# Covering a greasy, lysine-fringed helical face on alpha-SNAP

The target is alpha-soluble NSF attachment protein (alpha-SNAP), which works with the ATPase NSF to take spent SNARE complexes apart. The site is built almost entirely from helices, and it poses a mixed chemical problem. Nonpolar side chains need to be covered by something equally nonpolar, yet histidines, lysines, an arginine and a tyrosine sit among them and need polar or charged partners. A binder has to do both jobs on one surface.

The structures and the binding outcomes described here all come from a structure prediction model; none was measured in a laboratory.

Target sequence: MDSTLLKYSAKDHFFKAALCHFCVDMLNAKLAVQKYEEMFPAFSDSRECKLVKKLLDAYEEQNVDAYTDSVKEFDSISRLDQWLTTMLPRIKKTIQEDESDLR

Starting binder, a 76-residue minibinder: NRELRRRVRRLLRRMERALRRLYRRYGESPSLRIAILIAIISEARGLIRRRPEKFLNREIFEGLRELMEELFREIQ

Computed backbone of the complex, before any changes:
Amino acid sequence: MDSTLLKYSAKDHFFKAALCHFCVDMLNAKLAVQKYEEMFPAFSDSRECKLVKKLLDAYEEQNVDAYTDSVKEFDSISRLDQWLTTMLPRIKKTIQEDESDLR
Amino acid sequence: NRELRRRVRRLLRRMERALRRLYRRYGESPSLRIAILIAIISEARGLIRRRPEKFLNREIFEGLRELMEELFREIQ
Repeated sequence: MDSTLLKYSAKDHFFKAALCHFCVDMLNAKLAVQKYEEMFPAFSDSRECKLVKKLLDAYEEQNVDAYTDSVKEFDSISRLDQWLTTMLPRIKKTIQEDESDLR
Repeated sequence: NRELRRRVRRLLRRMERALRRLYRRYGESPSLRIAILIAIISEARGLIRRRPEKFLNREIFEGLRELMEELFREIQ
């Protein structure tokens, strides 16, 4: 009965799942985050959830600098693992690729 | 890319087997931990079904595959 362990693994799982949605469809990522917060309210207060929301806001504004700054701020407190260092730049690239395809 | 399509299809089948196992084992009363695994795997399966062309990108596919591998280990 490890509620602390569940909090840690669930936050990480939801974080990475939200980023997978984000790679595919930004609107689905917004909906996924809402669903995850409803399932696990502690996720709403996590640094991971706050980062995803900042990244979604940066994406909507097509603000690559805000995206980069948010990732740097997160990394300064918690080291990014290899998965994150691969996926976060991939999502950033889609901001630039999706300018003509934002609908 | 025929190899990547095959790998996507294989991952999809692994997700489907995992969900069937979880429903069979925990069906009516999953714990919060199990409900989280079901939700994430089900949504990932939906992503592939709706937008299979997006997973013909190696980086996106590998990211999803690695996440699924982590979840599959938790199911045992």

On the target, L6, F14, A17, C20, V24, M39 and F40 supply much of the nonpolar surface, while K7, K16, K35 and R90 bring positive charge. The binder answers mainly with its helices 2 and 4. In helix 2, L32, I36, I40 and L47 lie against nonpolar target residues, and E43 pairs with K35. In helix 4, L64, L67 and L71 continue the nonpolar contact, and E70 pairs with K16. Each design below is compared with the parent sequence, meaning the best design so far.

## A to S at position 39, L to A at position 47

This design makes two swaps in binder helix 2, A to S at position 39 and L to A at position 47. Predicted binding is sharply reduced, and the parent sequence stays. In the parent, A39 rests against the target's M39, and L47 covers H21 and V24. The model finds no reliable placement for the new design, so there are no new contacts to compare. Alanine offers less nonpolar surface than leucine, which may contribute, but the two swaps are not separated.

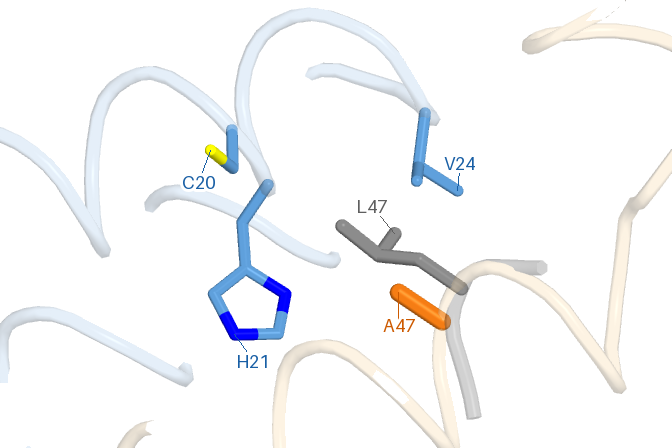
Close-up of L to A at position 47, with the old side chain in gray, the new one in orange and the target's C20, H21 and V24 in blue. Dashes in these pictures mark polar contacts in a single prediction; the text goes by what most predictions agree on, which may be fewer bonds.

## R to K at position 33, L to F at position 71

Here R becomes K at position 33 in helix 2, and L becomes F at position 71 in helix 4. The parent sequence is kept, because predicted binding falls steeply. R33 lies against the target's L6, and L71 against H13. Neither new side chain can be followed, since the predicted complex is no longer well defined. R to K keeps the positive charge, so the larger, aromatic F71 may be the harder change to accommodate, though this pair cannot settle it.

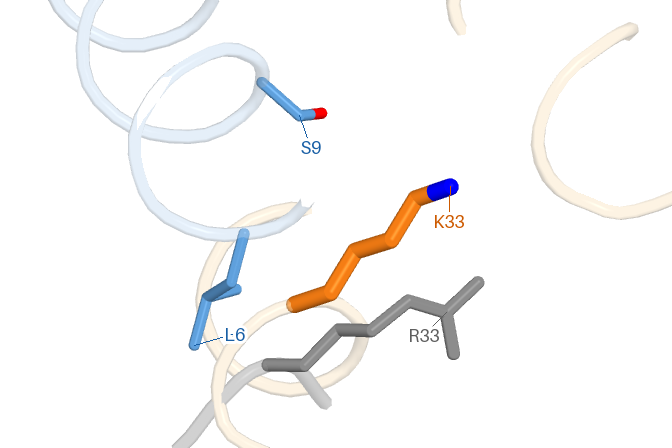
Close-up of R to K at position 33, with the target's L6 and S9.

## L to A at position 47, G to S at position 63

L to A at position 47 appears again, now with G to S at position 63 in helix 4. The outcome is a large reduction in predicted binding, and the parent sequence is retained. L47 covers the target's H21 and V24, while the backbone of G63 hydrogen-bonds to W83. No dependable pose emerges with the swaps in place. Serine adds a side chain where glycine has none, so crowding near W83 is possible, but the smaller residue at position 47 could equally matter.

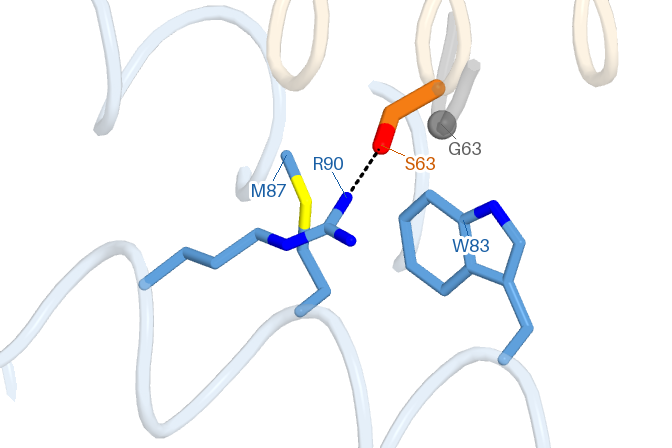
Close-up of G to S at position 63, with the target's W83, M87 and R90.

## R to E at position 50

A single swap, R to E at position 50, reverses a charge near the end of helix 2. Predicted binding is much reduced, so the parent sequence carries on unchanged. R50 makes only slight contact with the target's N28, and the new design has no trustworthy pose to set beside it. So small a contact does not explain so large a loss. Losing the positive charge may be part of it, but that is a guess from chemistry alone.

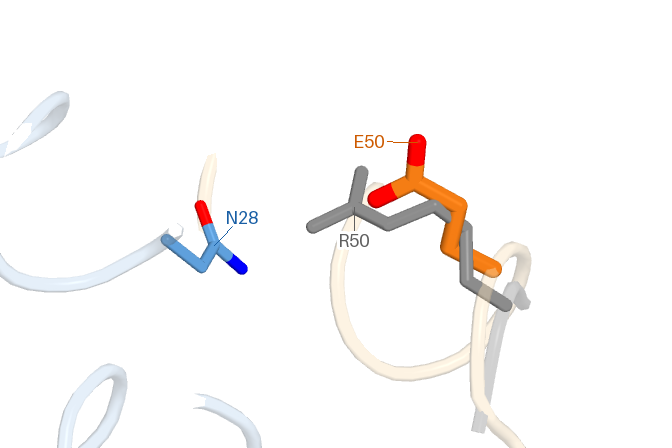
Close-up of R to E at position 50, with the target's N28.

## E to I at position 43, R to V at position 51, E to P at position 70

Three swaps come together: E to I at position 43 in helix 2, R to V at position 51 in the following loop, and E to P at position 70 in helix 4. Predicted binding is strongly reduced, and the parent sequence remains. E43 forms a salt bridge with the target's K35 and hydrogen bonds to H21 and Y36. R51 lies on V24, and E70 pairs with K16 while sitting close to the like-charged D12. The model loses confidence in how the new design docks. Proline tends to disrupt helices, a plausible contributor, but no one swap can be held responsible.

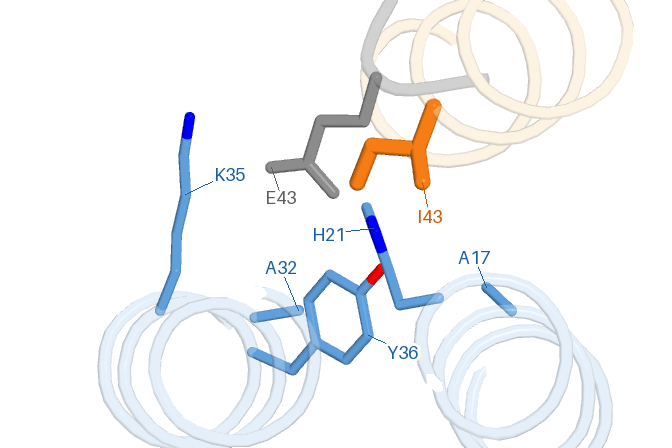
Close-up of E to I at position 43, with the target's A17, H21, A32, K35 and Y36.

## R to E at position 33

Position 33 returns alone, with R to E. Predicted binding is improved, and this design becomes the new parent sequence. Both the old arginine and the new glutamate lie against the target's L6, so the listed contacts do not account for the gain. One reasonable inference is electrostatic: the target has a lysine, K7, beside L6 in its sequence, and a negative side chain should suit that neighborhood better than a positive one. No salt bridge to K7 is seen at this stage.

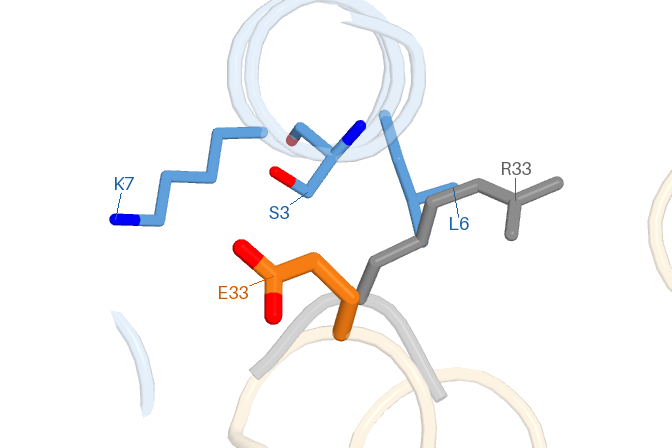
Close-up of R to E at position 33, with the target's S3, L6 and K7.

## I to M at position 40, L to I at position 47

Two nonpolar residues of helix 2 are exchanged for other nonpolar ones: I to M at position 40 and L to I at position 47. Predicted binding drops heavily, leaving the parent sequence with E33 in place. I40 touches the target's H13, F14 and A17, and L47 covers H21 and V24. The new pose is too uncertain to read. Because nonpolar character is kept at both positions, side-chain shape may be what matters, but which position is sensitive remains open.

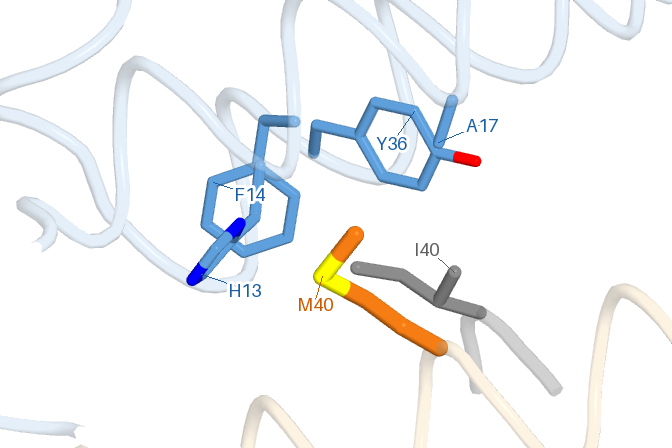
Close-up of I to M at position 40, with the target's H13, F14, A17 and Y36.

## I to L at position 36, L to I at position 64

This design swaps I to L at position 36 in helix 2 and L to I at position 64 in helix 4. The parent sequence holds its place, as predicted binding is greatly reduced. I36 sits on the target's F14, and L64 on C20. Without a confident placement, the fate of those contacts is unknown. The swaps alter only the branching of the side chains, so a shape mismatch at one or both positions is a possible, unproven reason.

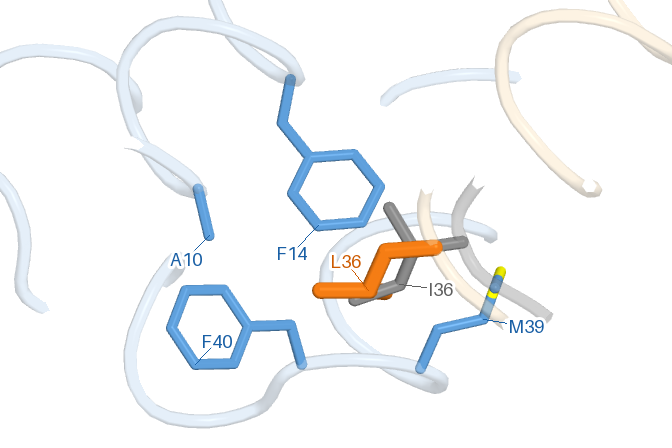
Close-up of I to L at position 36, with the target's A10, F14, M39 and F40.

## L to A at position 71

The swap of L to A at position 71 in helix 4 stands alone. Predicted binding is sharply reduced, and the parent sequence is not replaced. This time the pose can be read. L71 covers the target's H13, whereas A71 scarcely reaches it, and nearby E74 loses its hydrogen bond to H13. Elsewhere, E43 gains a hydrogen bond to H21 and contact with Y36, and L47 gains contact with C20, yet these do not rescue the design. The likely reason is size: alanine is too small to cover H13 as leucine does.

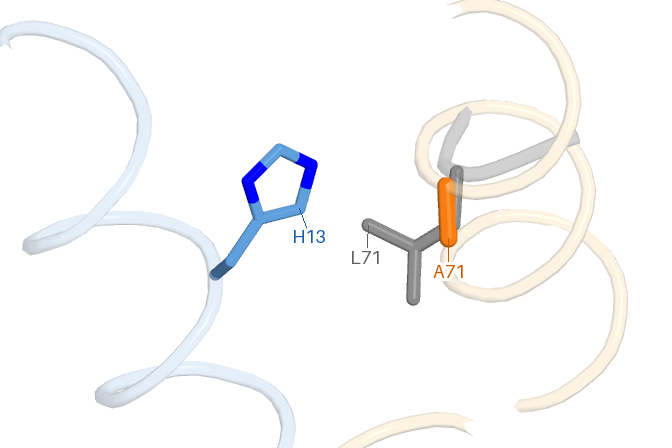
Close-up of L to A at position 71, with the target's H13.

## R to N at position 50, L to N at position 64, E to R at position 66

One swap falls in helix 2, R to N at position 50; two fall in helix 4, L to N at position 64 and E to R at position 66. Together they greatly reduce predicted binding, and the parent sequence stays. R50's slight contact with the target's N28 disappears. N64 still touches C20, as L64 does, but R66 barely meets W83, which E66 contacts more fully. Replacing nonpolar leucine with polar asparagine may weaken the fit at C20 even though contact persists, but the three effects cannot be divided.

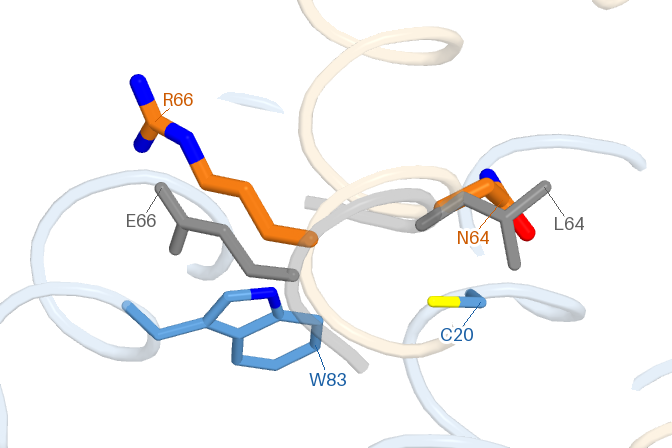
Close-up of L to N at position 64 and E to R at position 66, with the target's C20 and W83.

## I to S at position 40, K to I at position 54

Position 40 changes again, now I to S, along with K to I at position 54 in helix 3. Predicted binding suffers a large loss, and nothing is carried forward. I40 contacts the target's H13, F14 and A17, and K54 lies along V24. The model offers no settled pose for the new pair. Serine is small and polar, a poor expected substitute for isoleucine beside F14 and A17, though K54I may also play a part.

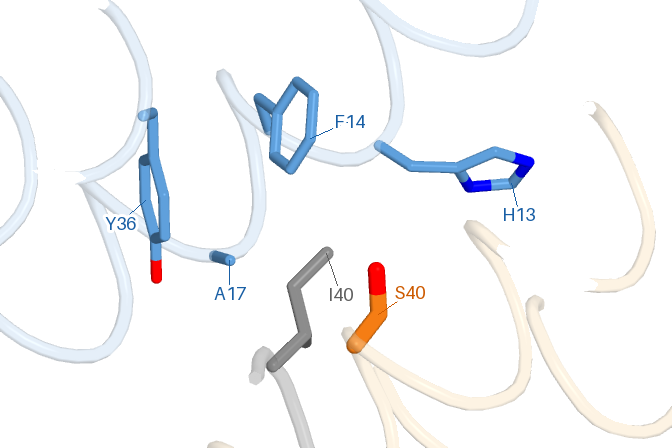
Close-up of I to S at position 40, with the target's H13, F14, A17 and Y36.

## Y to Q at position 26, L to A at position 47

L to A at position 47 is now joined by Y to Q at position 26 in helix 1. The parent sequence survives again, with predicted binding far lower for the new design. Y26 has no steady contact with the target, so any effect there would have to be indirect, perhaps within the binder itself. L47 covers H21 and V24. The design has no reliable pose, and less nonpolar cover at position 47 remains a plausible but unisolated cause.

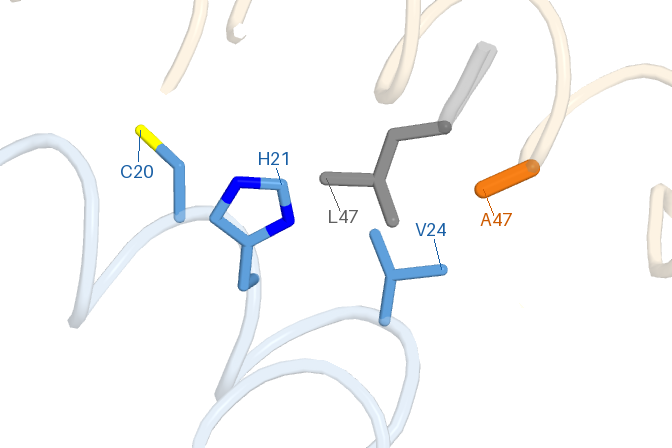
Close-up of L to A at position 47, with the target's C20, H21 and V24.

## I to W at position 36, E to Q at position 43

Two helix 2 swaps are combined, I to W at position 36 and E to Q at position 43. Predicted binding is improved, and both are carried forward. I36 touches only F14 on the target; W36 reaches A10, F14, M39 and F40, and its side chain hydrogen-bonds to the backbone of M39. Q43 gives up E43's salt bridge with K35 but keeps the hydrogen bond to Y36 and now lies against that residue. There are small costs, as I40 loses A17 and E74 loses its hydrogen bond to H13. Tryptophan's large aromatic surface probably helps, though the pair is not split.

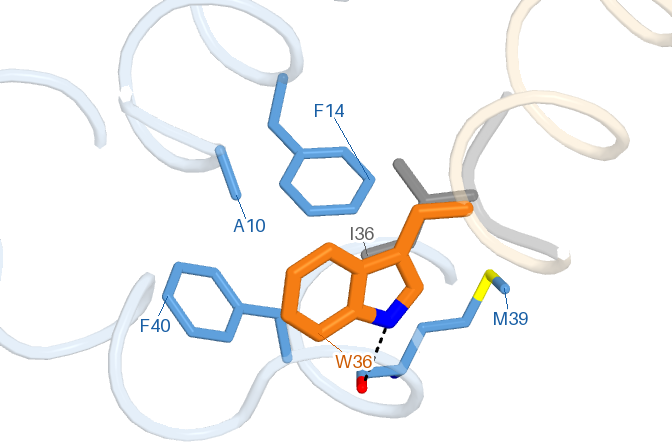
Close-up of I to W at position 36, with the target's A10, F14, M39 and F40.

## A to T at position 39, L to E at position 56, N to D at position 57

The swaps are A to T at position 39 in helix 2, L to E at position 56 in helix 3, and N to D at position 57 in the next loop. Predicted binding is improved once more, and all three join the parent sequence. T39 keeps contact with the target's M39 and adds K35. Position 56 has no steady target contact before or after. N57 hardly meets R90, while D57 forms a salt bridge with it. Elsewhere, E33 now pairs with K7, I40 regains A17, and Q43 reaches H21. The opposite charges of D57 and R90 offer a sensible partial reason, but the three swaps share the credit.

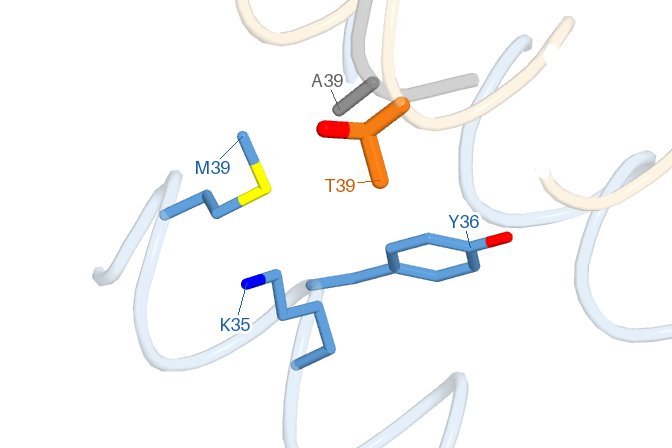
Close-up of A to T at position 39, with the target's K35, Y36 and M39.

## D to E at position 57

Only the loop residue changes here, D to E at position 57. Predicted binding is sharply reduced, so D57 stays in the parent sequence. D57 pairs with the target's R90. Glutamate carries the same charge, yet the model no longer places the design with confidence. Charge alone therefore does not explain the result; the longer side chain may fit this loop less well.

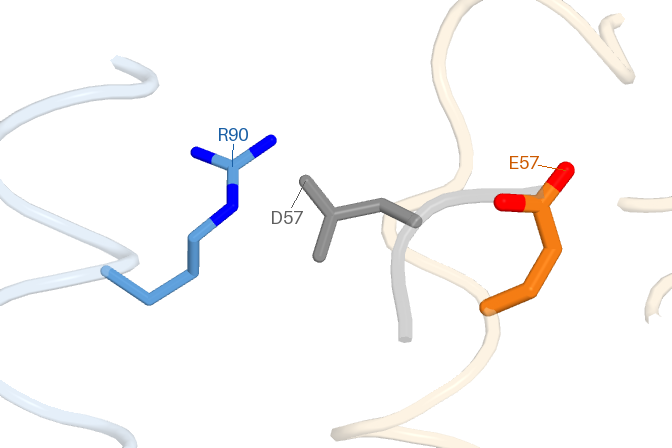
Close-up of D to E at position 57, laid onto the earlier design's pose, with the target's R90.

## Y to D at position 26, Q to A at position 43

Y to D at position 26 in helix 1 is paired with Q to A at position 43 in helix 2. The design loses much of its predicted binding, and the parent sequence is kept. Y26 makes no steady target contact, while Q43 hydrogen-bonds to the target's H21 and Y36 and lies against both. The new docking is unresolved. Alanine cannot make those side-chain hydrogen bonds, which may matter, but Y26D could act through the binder's own fold.

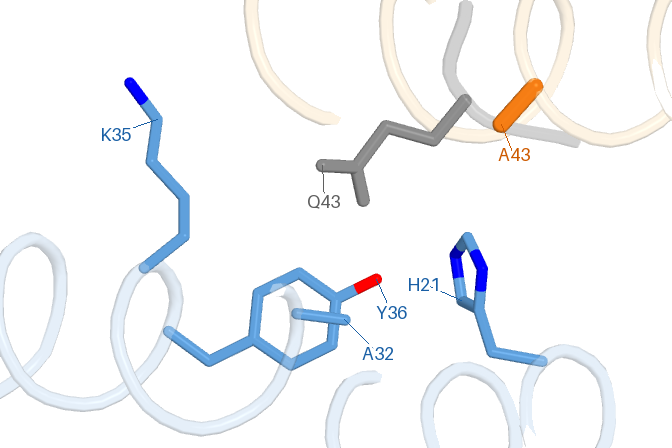
Close-up of Q to A at position 43, laid onto the earlier design's pose, with the target's H21, A32, K35 and Y36.

## R to Y at position 50, F to G at position 55

This design swaps R to Y at position 50 in helix 2 and F to G at position 55 in helix 3. Predicted binding is much reduced; the parent sequence continues. R50 only grazes the target's N28, but F55 sits against V24. No confident arrangement of the new complex is available. Glycine removes the whole aromatic side chain, and with it the contact F55 could make, so that is a likely contributor, with R50Y still unresolved.

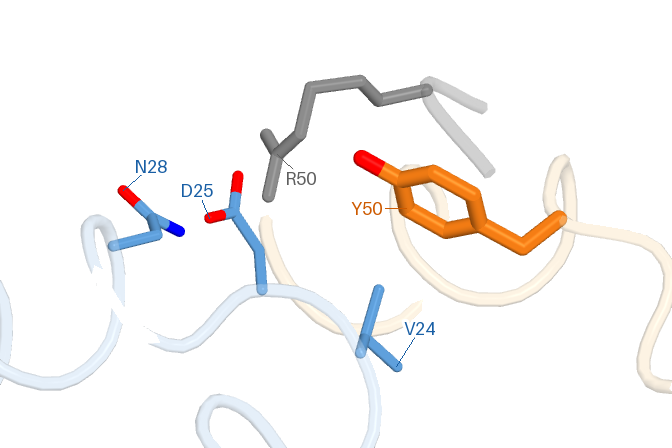
Close-up of R to Y at position 50, laid onto the earlier design's pose, with the target's V24, D25 and N28.

## A to L at position 35, L to E at position 67, E to T at position 74

The changes are A to L at position 35 in helix 2, plus L to E at position 67 and E to T at position 74 in helix 4. Predicted binding is heavily reduced, and none is kept. Position 35 only grazes the target's M39 either way. L67 covers H13, K16 and A17; E67 gains a hydrogen bond to H13 but loses A17. T74 leaves L6 and H13 for M1. I40 also loses A17, and I60 loses C23 and R90, while L47 gains C20 and E70 gains H13. Trading a nonpolar leucine for a charged residue beside A17 may hurt, but the swaps are not separated.

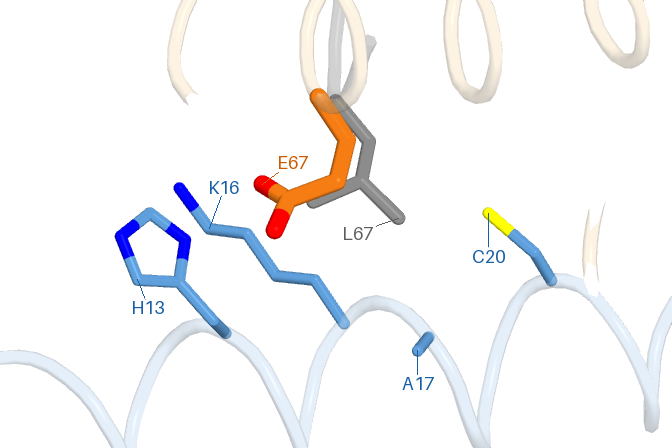
Close-up of L to E at position 67, with the target's H13, K16, A17 and C20.

## Q to M at position 43, R to K at position 51, D to E at position 57

Three swaps are made at once: Q to M at position 43, R to K at position 51, and D to E at position 57. Predicted binding is greatly reduced, and the parent sequence stands. Q43 hydrogen-bonds to the target's H21 and Y36, R51 lies on V24, and D57 pairs with R90. The model cannot settle on a pose. D57E alone already proved costly, so it may be enough to explain the loss; the other two swaps cannot be judged from this design.

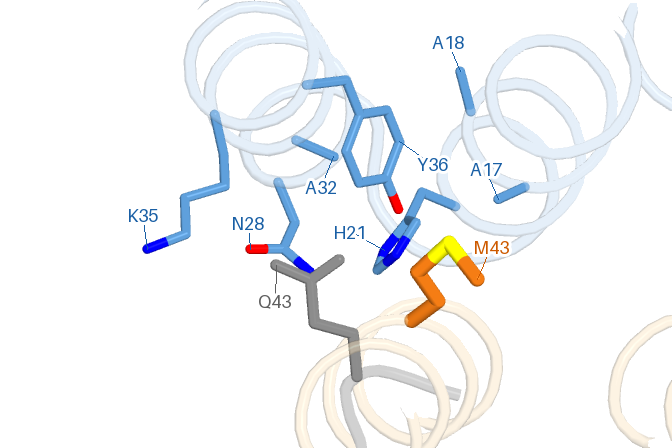
Close-up of Q to M at position 43, laid onto the earlier design's pose, with the target's A17, A18, H21, N28, A32, K35 and Y36.

## The best design

The overall best is the parent sequence that emerged from the A39T, L56E and N57D design. It also carries E33, W36 and Q43, and its predicted binding is greatly improved over the starting binder.

Final binder: NRELRRRVRRLLRRMERALRRLYRRYGESPSLEIAWLITIISQARGLIRRRPEKFEDREIFEGLRELMEELFREIQ

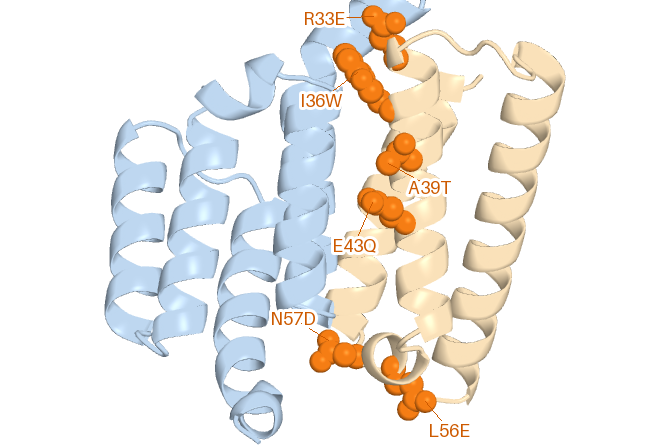
The whole final complex, with the target in pale blue, the binder in pale orange, and the side chains that differ from the start as orange spheres.

## What this target wants from a binder

The predictions favor a nonpolar core with polar residues placed around it. In helix 2, position 36 appears to want a large aromatic side chain: W36 spans A10, F14, M39 and F40, although its gain arrived together with E43Q. I40 and L47 complete that strip, and every replacement tried there came with a loss, always alongside another swap. In helix 4, L71 has the clearest support, because shortening it to alanine is costly on its own. L64 and L67 also look worth keeping as leucine, with less certainty.

Around this core, the predictions favor matching the target's charges. Glutamate at position 33 helps by itself and later pairs with K7. Aspartate at position 57 pairs with R90, and its longer relative glutamate does poorly there, so length counts as well as charge. Position 43 does best with a side chain that can hydrogen-bond to H21 and Y36; glutamine and glutamate both serve, while the nonpolar replacements appear only in weaker designs. Threonine at position 39 is compatible with K35 and M39, but its own contribution is unknown.

What to avoid follows from the same pattern: trimming the leucines that cover H13 and V24, placing polar groups against A17 and C20, and assuming that a similar residue will behave the same. R50 deserves caution too. It barely meets the target, yet its replacement by glutamate alone is predicted to be costly, and the contacts do not say why.